The target is a MarR family DNA-binding transcriptional regulator from Streptomyces netropsis.

Target sequence: MTTTATTAPANPDNTAVATQPIGYWSTATSKTVLQYIQSAMARLDITQPHWWVINHVNDSDEGLTRDELRVRLGVFVDNGQEMVGRAADGLLARGWLTADATGRLRLTDTGQEARGLIKERVDGLRAEIHEGIPDEEYVIALSVLQRMIRNVEAKAAQA

Starting nanobody, numbered sequentially: DVQLVESGGGSVQAGGSLRLSCAASGKSIFNMVVGWFRQAPGKEREGVAAGFAVLSKTYYADSVKGRFTVSLDNAENTVYLQMNSLKPEDTALYYCAAYKLDDLSFSGLSALGYWGQGTQVTVSS

A model of the two together, with the target as the first chain:
Amino acid sequence: MTTTATTAPANPDNTAVATQPIGYWSTATSKTVLQYIQSAMARLDITQPHWWVINHVNDSDEGLTRDELRVRLGVFVDNGQEMVGRAADGLLARGWLTADATGRLRLTDTGQEARGLIKERVDGLRAEIHEGIPDEEYVIALSVLQRMIRNVEAKAAQA
Amino acid sequence: DVQLVESGGGSVQAGGSLRLSCAASGKSIFNMVVGWFRQAPGKEREGVAAGFAVLSKTYYADSVKGRFTVSLDNAENTVYLQMNSLKPEDTALYYCAAYKLDDLSFSGLSALGYWGQGTQVTVSS
């Protein structure tokens, strides 16, 4: 029996995926995942810079100044200097942070309680985004992205 | 894990230039944020500048912006701080620190940094 010629396009396979552009998929992933996280954090009345400040201050024995926070975190967002500082100011205004006489920021008891509730929700977001993705696949994906960046930077340095 | 050694400090007159190096051994700094901090006698440590090789992004404190430049050399596993138009107010012990990525989307950078021992910069009028 002849298999009738299919009039429909063949389904993509892993070979077809390998020809697709990395730039599109990496941008789409970043945008989609970040928008999901940002929307969820907005329902908690915070932003990602708030969350980063809370955690870095919580993990510091002596507290951190605004400038120390900006050095650590400013490279991760556009206008990082302003966004990190604005987050710290907002947390101070809420009473989640306190500043000592030297400007070192620490979490208050209220801030520590709020962090605990937010952490529970953030851990849930990670689980949702990673659902059905084994750790080894995630490691491969990140390793591939990092190797591509290194390859390009090595070529640019030679130019 | 990572050992950091600063070098390139010294004495210079106001308006002069110095280039600090932060050489790393043990692990690559490719996917770390490397920050420069400084502490003058009797003052709190303050952040100066940072670089992140993976994104080719840099950050500068307002007091040094336009005068200082961070650059990263992955092949040498080294971060540089070029300091131009130096002022007496820049006199301090300068440190580098490296911070690993740790679930940036959810919990941020690891707060446990690897620190160098520091290099002295003295700017005289």

All structures and binding outcomes here are computed predictions, with no measurements behind them.

## Round 1: positions 57 and 107

The binder swaps are K to R at position 57 (CDR2) and S to Y at position 107 (CDR3). K57 packs on target V75 and salt-bridges target D78, while S107 grazes target W51 and N55. The variant's predicted affinity rises above the starting design's, making it the baseline.

R57 keeps the bridge and adds hydrogen bonds to the target backbone at V75 and F76. Y107 hydrogen-bonds to target N55 and R115. Either set of polar contacts could explain the gain.

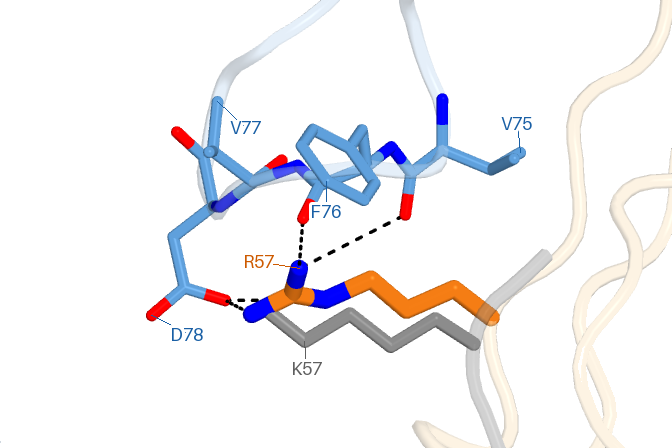
K to R at position 57 (old side chain gray, new orange), with target V75, F76, V77 and D78 in blue. The close-ups each come from a single predicted structure, whose polar contacts are dashed; the text counts only contacts that most of the models share.

## Round 2: positions 50 and 111

Next come A to T at position 50 (CDR2) and A to G at position 111 (CDR3). A50 rests on target V71, and A111 on target H56 and D59. The prediction: a worse binder, so the baseline stays.

T50 adds a hydrogen bond to target V71's backbone, but G111 only skims the target. Losing alanine's methyl may cost more than threonine supplies.

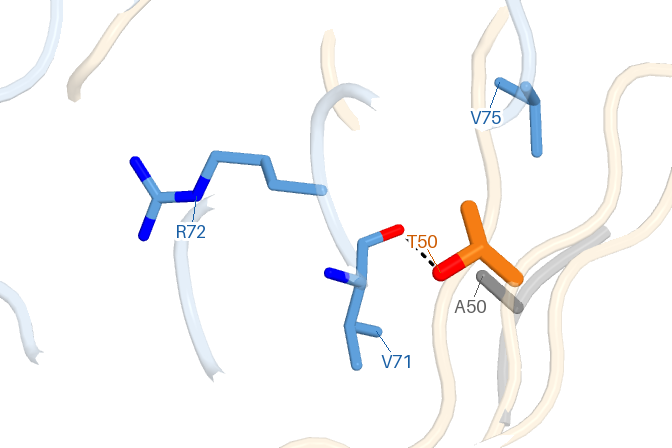
A to T at position 50, with target V71, R72 and V75.

## Round 3: position 52

The swap is F to L at position 52 (CDR2), where the ring lies against target V75 and F76. Adding it should make binding tighter, and it joins the baseline.

L52 packs only on target V75, so the contacts don't explain the gain. Perhaps a smaller hydrophobic side chain fits more comfortably.

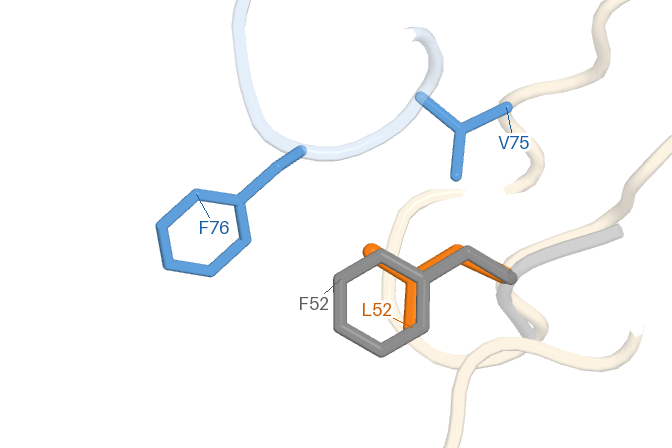
F to L at position 52, with target V75 and F76.

## Round 4: positions 35 and 108

This round pairs G to K at position 35 (CDR1) with G to L at position 108 (CDR3). G35 brushes target V71, and G108 brushes target W52 and F76. The binder is now predicted to bind much less readily, and both swaps are dropped.

L108 packs on target W52. K35 hydrogen-bonds to target R72's backbone but brings two positive charges together. Repulsion or crowding at either former glycine could be responsible.

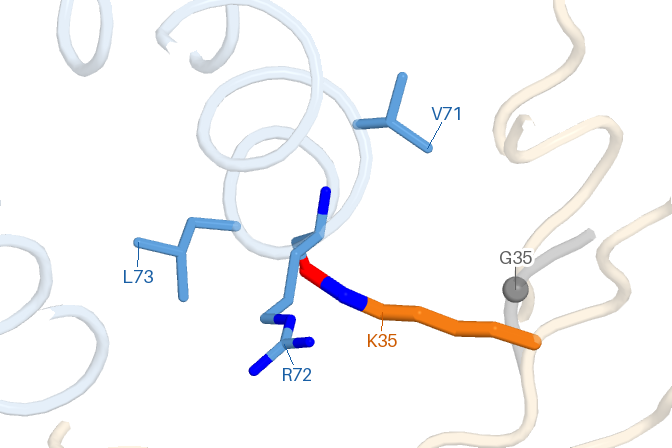
G to K at position 35, with target V71, R72 and L73.

## Round 5: position 33

Here we have V to P at position 33 (CDR1), where valine packs on target V75. If it is applied, binding is expected to go down sharply, so valine stays.

P33 contacts target F76 instead, and binder D103, F106 and Y107 each lose a hydrogen bond to the target. Proline's constrained backbone may disturb how the neighbouring CDR3 sits.

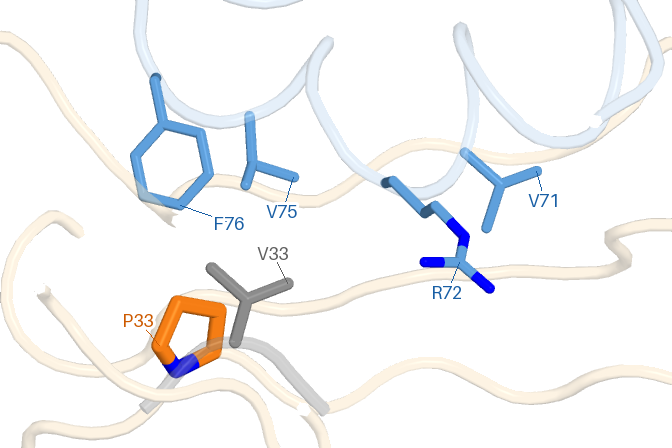
V to P at position 33, with target V71, R72, V75 and F76.

## Round 6: position 59

The swap is Y to R at position 59 (CDR2), whose ring packs on target R70, V71 and Q81. When it enters the baseline, modelled binding is greatly weakened, so it is discarded.

R59 hydrogen-bonds to the target backbone at G74 and V77 but leaves R70 and V71. Binder F37 loses target V71 too. New polar bonds apparently cannot replace the broad aromatic packing.

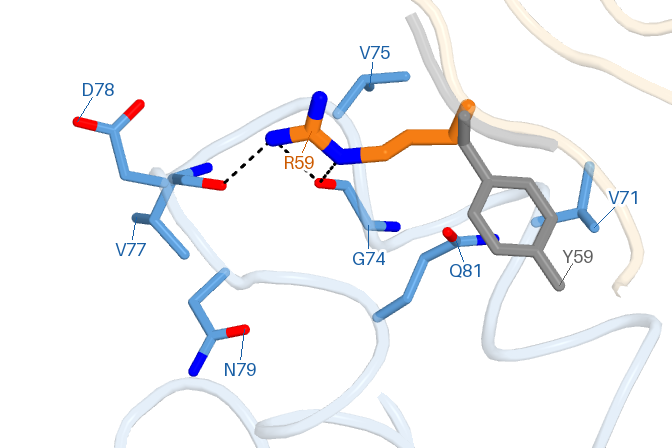
Y to R at position 59, with target V71, G74, V75, V77 and Q81.

## Round 7: positions 99 and 109

Both swaps are in CDR3: Y to P at position 99 and L to I at position 109. Y99 packs on target R72, while L109 touches target L73 and bonds through its backbone to target H56. Predicted affinity sinks far below the baseline, and neither is kept.

No reliable bound arrangement emerges, so there are no new contacts to interpret. Proline, which removes an aromatic ring and restricts the loop's base, is a plausible but untested culprit.

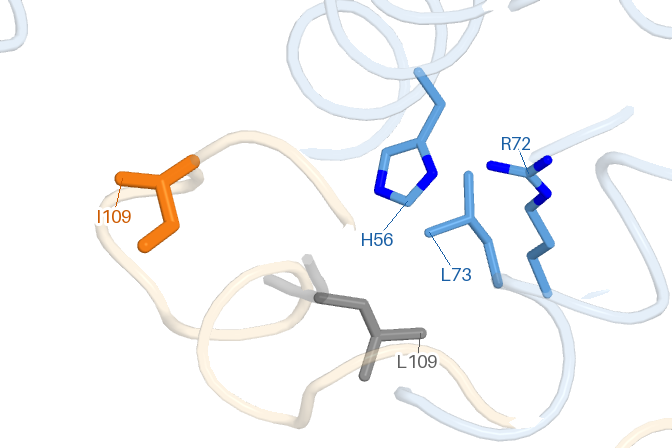
L to I at position 109, laid onto the earlier pose, with target H56, R72 and L73.

## Round 8: positions 101 and 107

These CDR3 swaps are L to S at position 101 and Y to F at position 107. L101 touches target F76, and Y107 packs on target W51 and N55, hydrogen-bonding to N55 and R115. The computed result: a worse binder, leaving the baseline unchanged.

S101 still reaches target F76, with less hydrophobic surface to offer. F107, lacking the hydroxyl, moves to target V122, L125, R126 and I129. Either change could hurt.

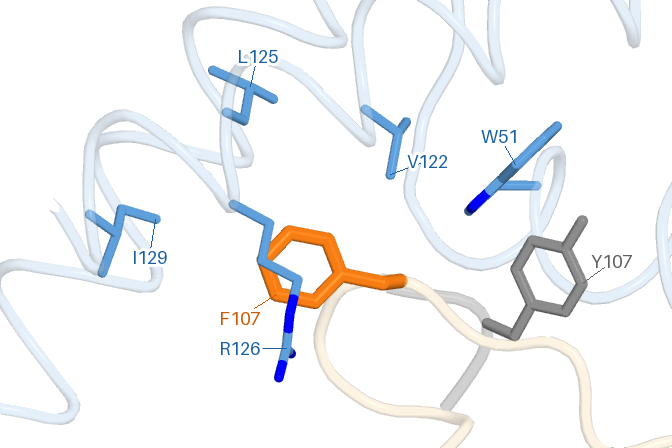
Y to F at position 107, old binder laid onto the new pose, with target W51, V122, L125, R126 and I129.

## Round 9: positions 33 and 107

This round combines V to P at position 33 with Y to F at position 107, replacing the residues that contact target V75 and target W51, N55 and R115, respectively. Adding both should make binding much weaker, so neither carries forward.

P33 again meets target F76, while F107 packs on target Q48 and binder F106 loses target V122. Proline alone gives a large predicted drop, so phenylalanine need not be the cause.

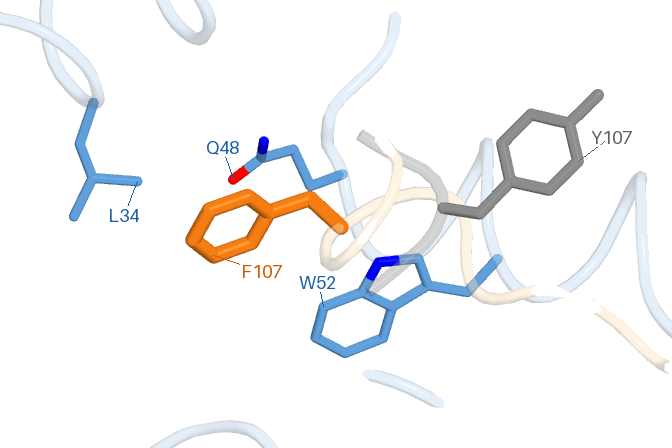
Y to F at position 107, old binder laid onto the new pose, with target L34, Q48 and W52.

## Round 10: position 57

The swap is R to K at position 57, where arginine bridges target D78 and bonds to the backbone of target V75 and F76. The binder is predicted to bind about as before, and the baseline keeps arginine.

K57 loses the backbone bonds but retains the salt bridge and packing on target V75. Either positive residue seems sufficient, suggesting that Y107 supplied round 1's gain.

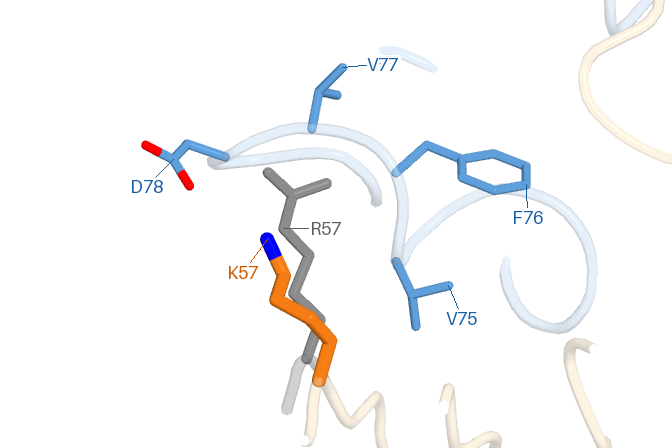
R to K at position 57, with target V75, F76, V77 and D78.

## Round 11: position 33

Now comes V to Y at position 33, replacing the valine against target V75. If it is applied, predicted binding goes down steeply, and the baseline stands.

Y33 packs on target R72, V75 and F76 and hydrogen-bonds to V71's backbone, but binder F37 loses target E68 and V71. The ring may wedge the framework away. Given proline's result, this site seems sensitive to shape as well as size.

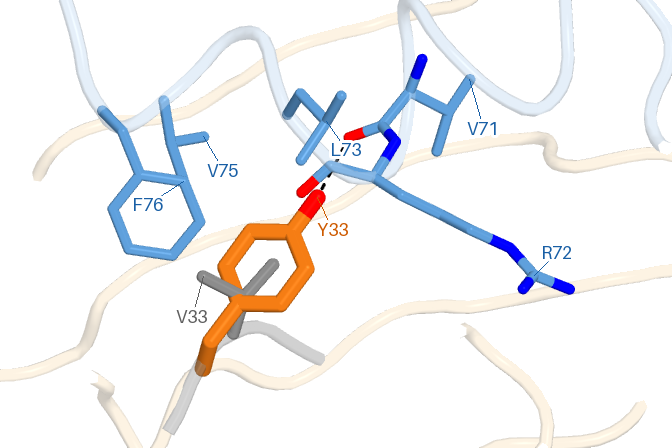
V to Y at position 33, with target V71, R72, V75 and F76.

## Round 12: positions 35 and 105

The swaps are G to L at position 35 and S to N at position 105 (CDR3). G35 grazes target V71, while S105 hydrogen-bonds to target D123 and, through its backbone, W51. With both introduced, modelled binding is weakened, so they are dropped.

L35 packs on target V71 and R72, apparently displacing binder F37. N105 loses both bonds and only brushes target W52. Either could account for the decline.

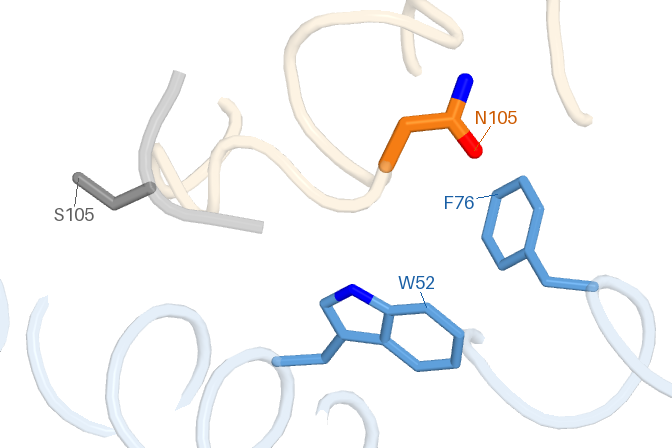
S to N at position 105, old binder laid onto the new pose, with target W52 and F76.

## Round 13: positions 35 and 104

This pair is G to N at position 35 and L to R at position 104 (CDR3). The old residues skim target V71 and R126, respectively. Predicted affinity stays about level with the baseline, which is retained.

N35 and R104 also make only glancing contact. Position 35 therefore seems not to require glycine, though binder F37 again loses target V71.

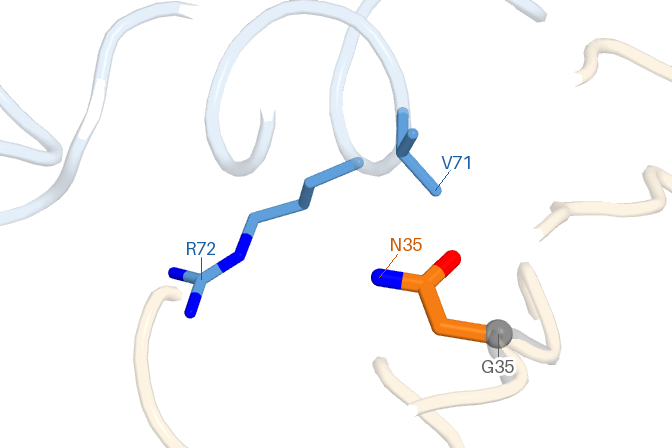
G to N at position 35, with target V71 and R72.

## Round 14: positions 102 and 107

The CDR3 swaps are D to K at position 102 and Y to Q at position 107. D102 has no lasting target contact, while Y107 engages target W51, N55 and R115. The prediction: a better binder, which becomes the baseline.

K102 also makes no lasting contact. Q107 packs on target I37 and bonds through its backbone to target W52, while binder V33 gains target F76. A reseated loop or the charge reversal could be helping.

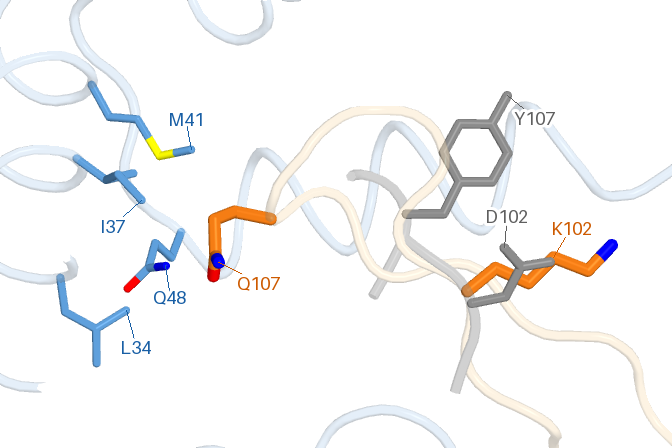
Y to Q at position 107 and D to K at position 102, old binder laid onto the new pose, with target L34, I37, M41 and Q48.

## Round 15: positions 55 and 109

Here the swaps are L to D at position 55 (CDR2) and L to F at position 109. L55 grazes target F76, while L109 packs on target W52 and F76 and bonds through its backbone to H56. Adding them should make binding little different, and the baseline holds.

D55 has no persistent contact, and F109 merely brushes target H56. Neither leucine appears essential.

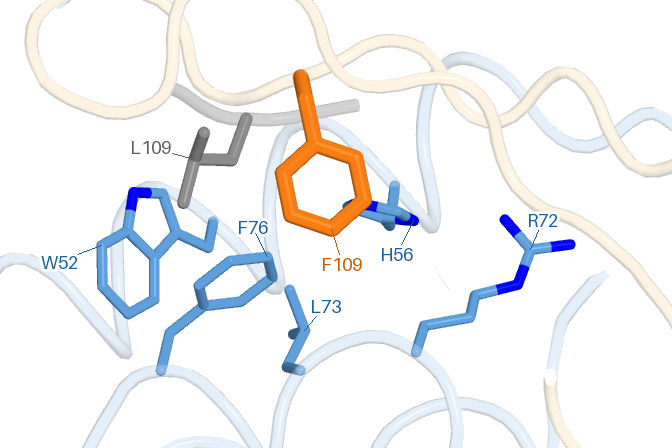
L to F at position 109, with target W52, H56, R72 and F76.

## Round 16: positions 107 and 109

The swaps are Q to G at position 107 and L to G at position 109, removing side chains that pack on target I37 and on target W52 and F76. The binder is expected to bind roughly as before, so the baseline stays.

The glycines keep the backbone hydrogen bonds to target W52 and H56. In this pose, loop placement may matter more than these side chains.

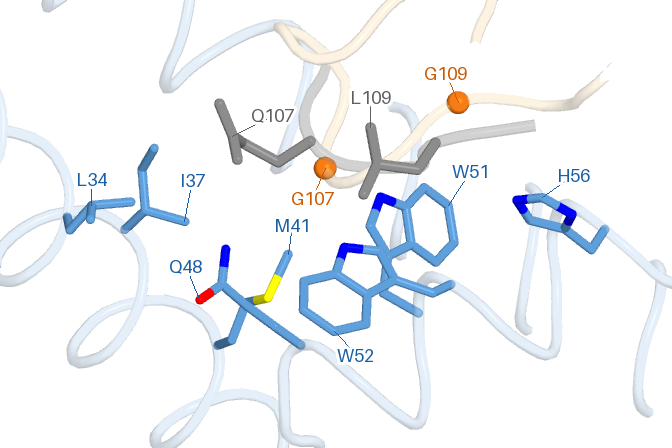
Q to G at position 107 and L to G at position 109, with target I37, W52, H56 and F76.

## What this target wants

The best design is round 14's, with L52, R57, K102 and Q107. Its interface is confidently modelled, and its predicted binding is far better than the start's.

Final sequence: DVQLVESGGGSVQAGGSLRLSCAASGKSIFNMVVGWFRQAPGKEREGVAAGLAVLSRTYYADSVKGRFTVSLDNAENTVYLQMNSLKPEDTALYYCAAYKLKDLSFQGLSALGYWGQGTQVTVSS

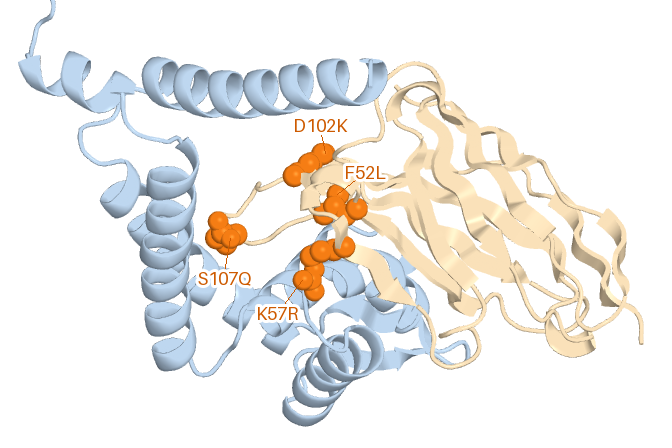
The final complex, target pale blue and binder pale orange, with side chains that differ from the start as orange spheres.

The predictions favor close hydrophobic packing around target V71, V75 and F76. On the binder, that means valine at 33, leucine over phenylalanine at 52 and tyrosine at 59, supported by F37, A50 and L101. Either lysine or arginine at binder position 57 suits target D78.

In CDR3, Y99 covers target R72, and F106, never swapped, lies against target I37, V122, R126 and I129. Binder positions 107 and 109 provide backbone bonds to target W52 and H56 and tolerate glycine in the final design.

The predictions argue against proline or tyrosine at 33 and arginine at 59. From paired swaps only, they also caution against lysine or leucine at 35, proline at 99 and phenylalanine at 107. Extra contacts at one position are a poor trade when they disrupt the packing around it.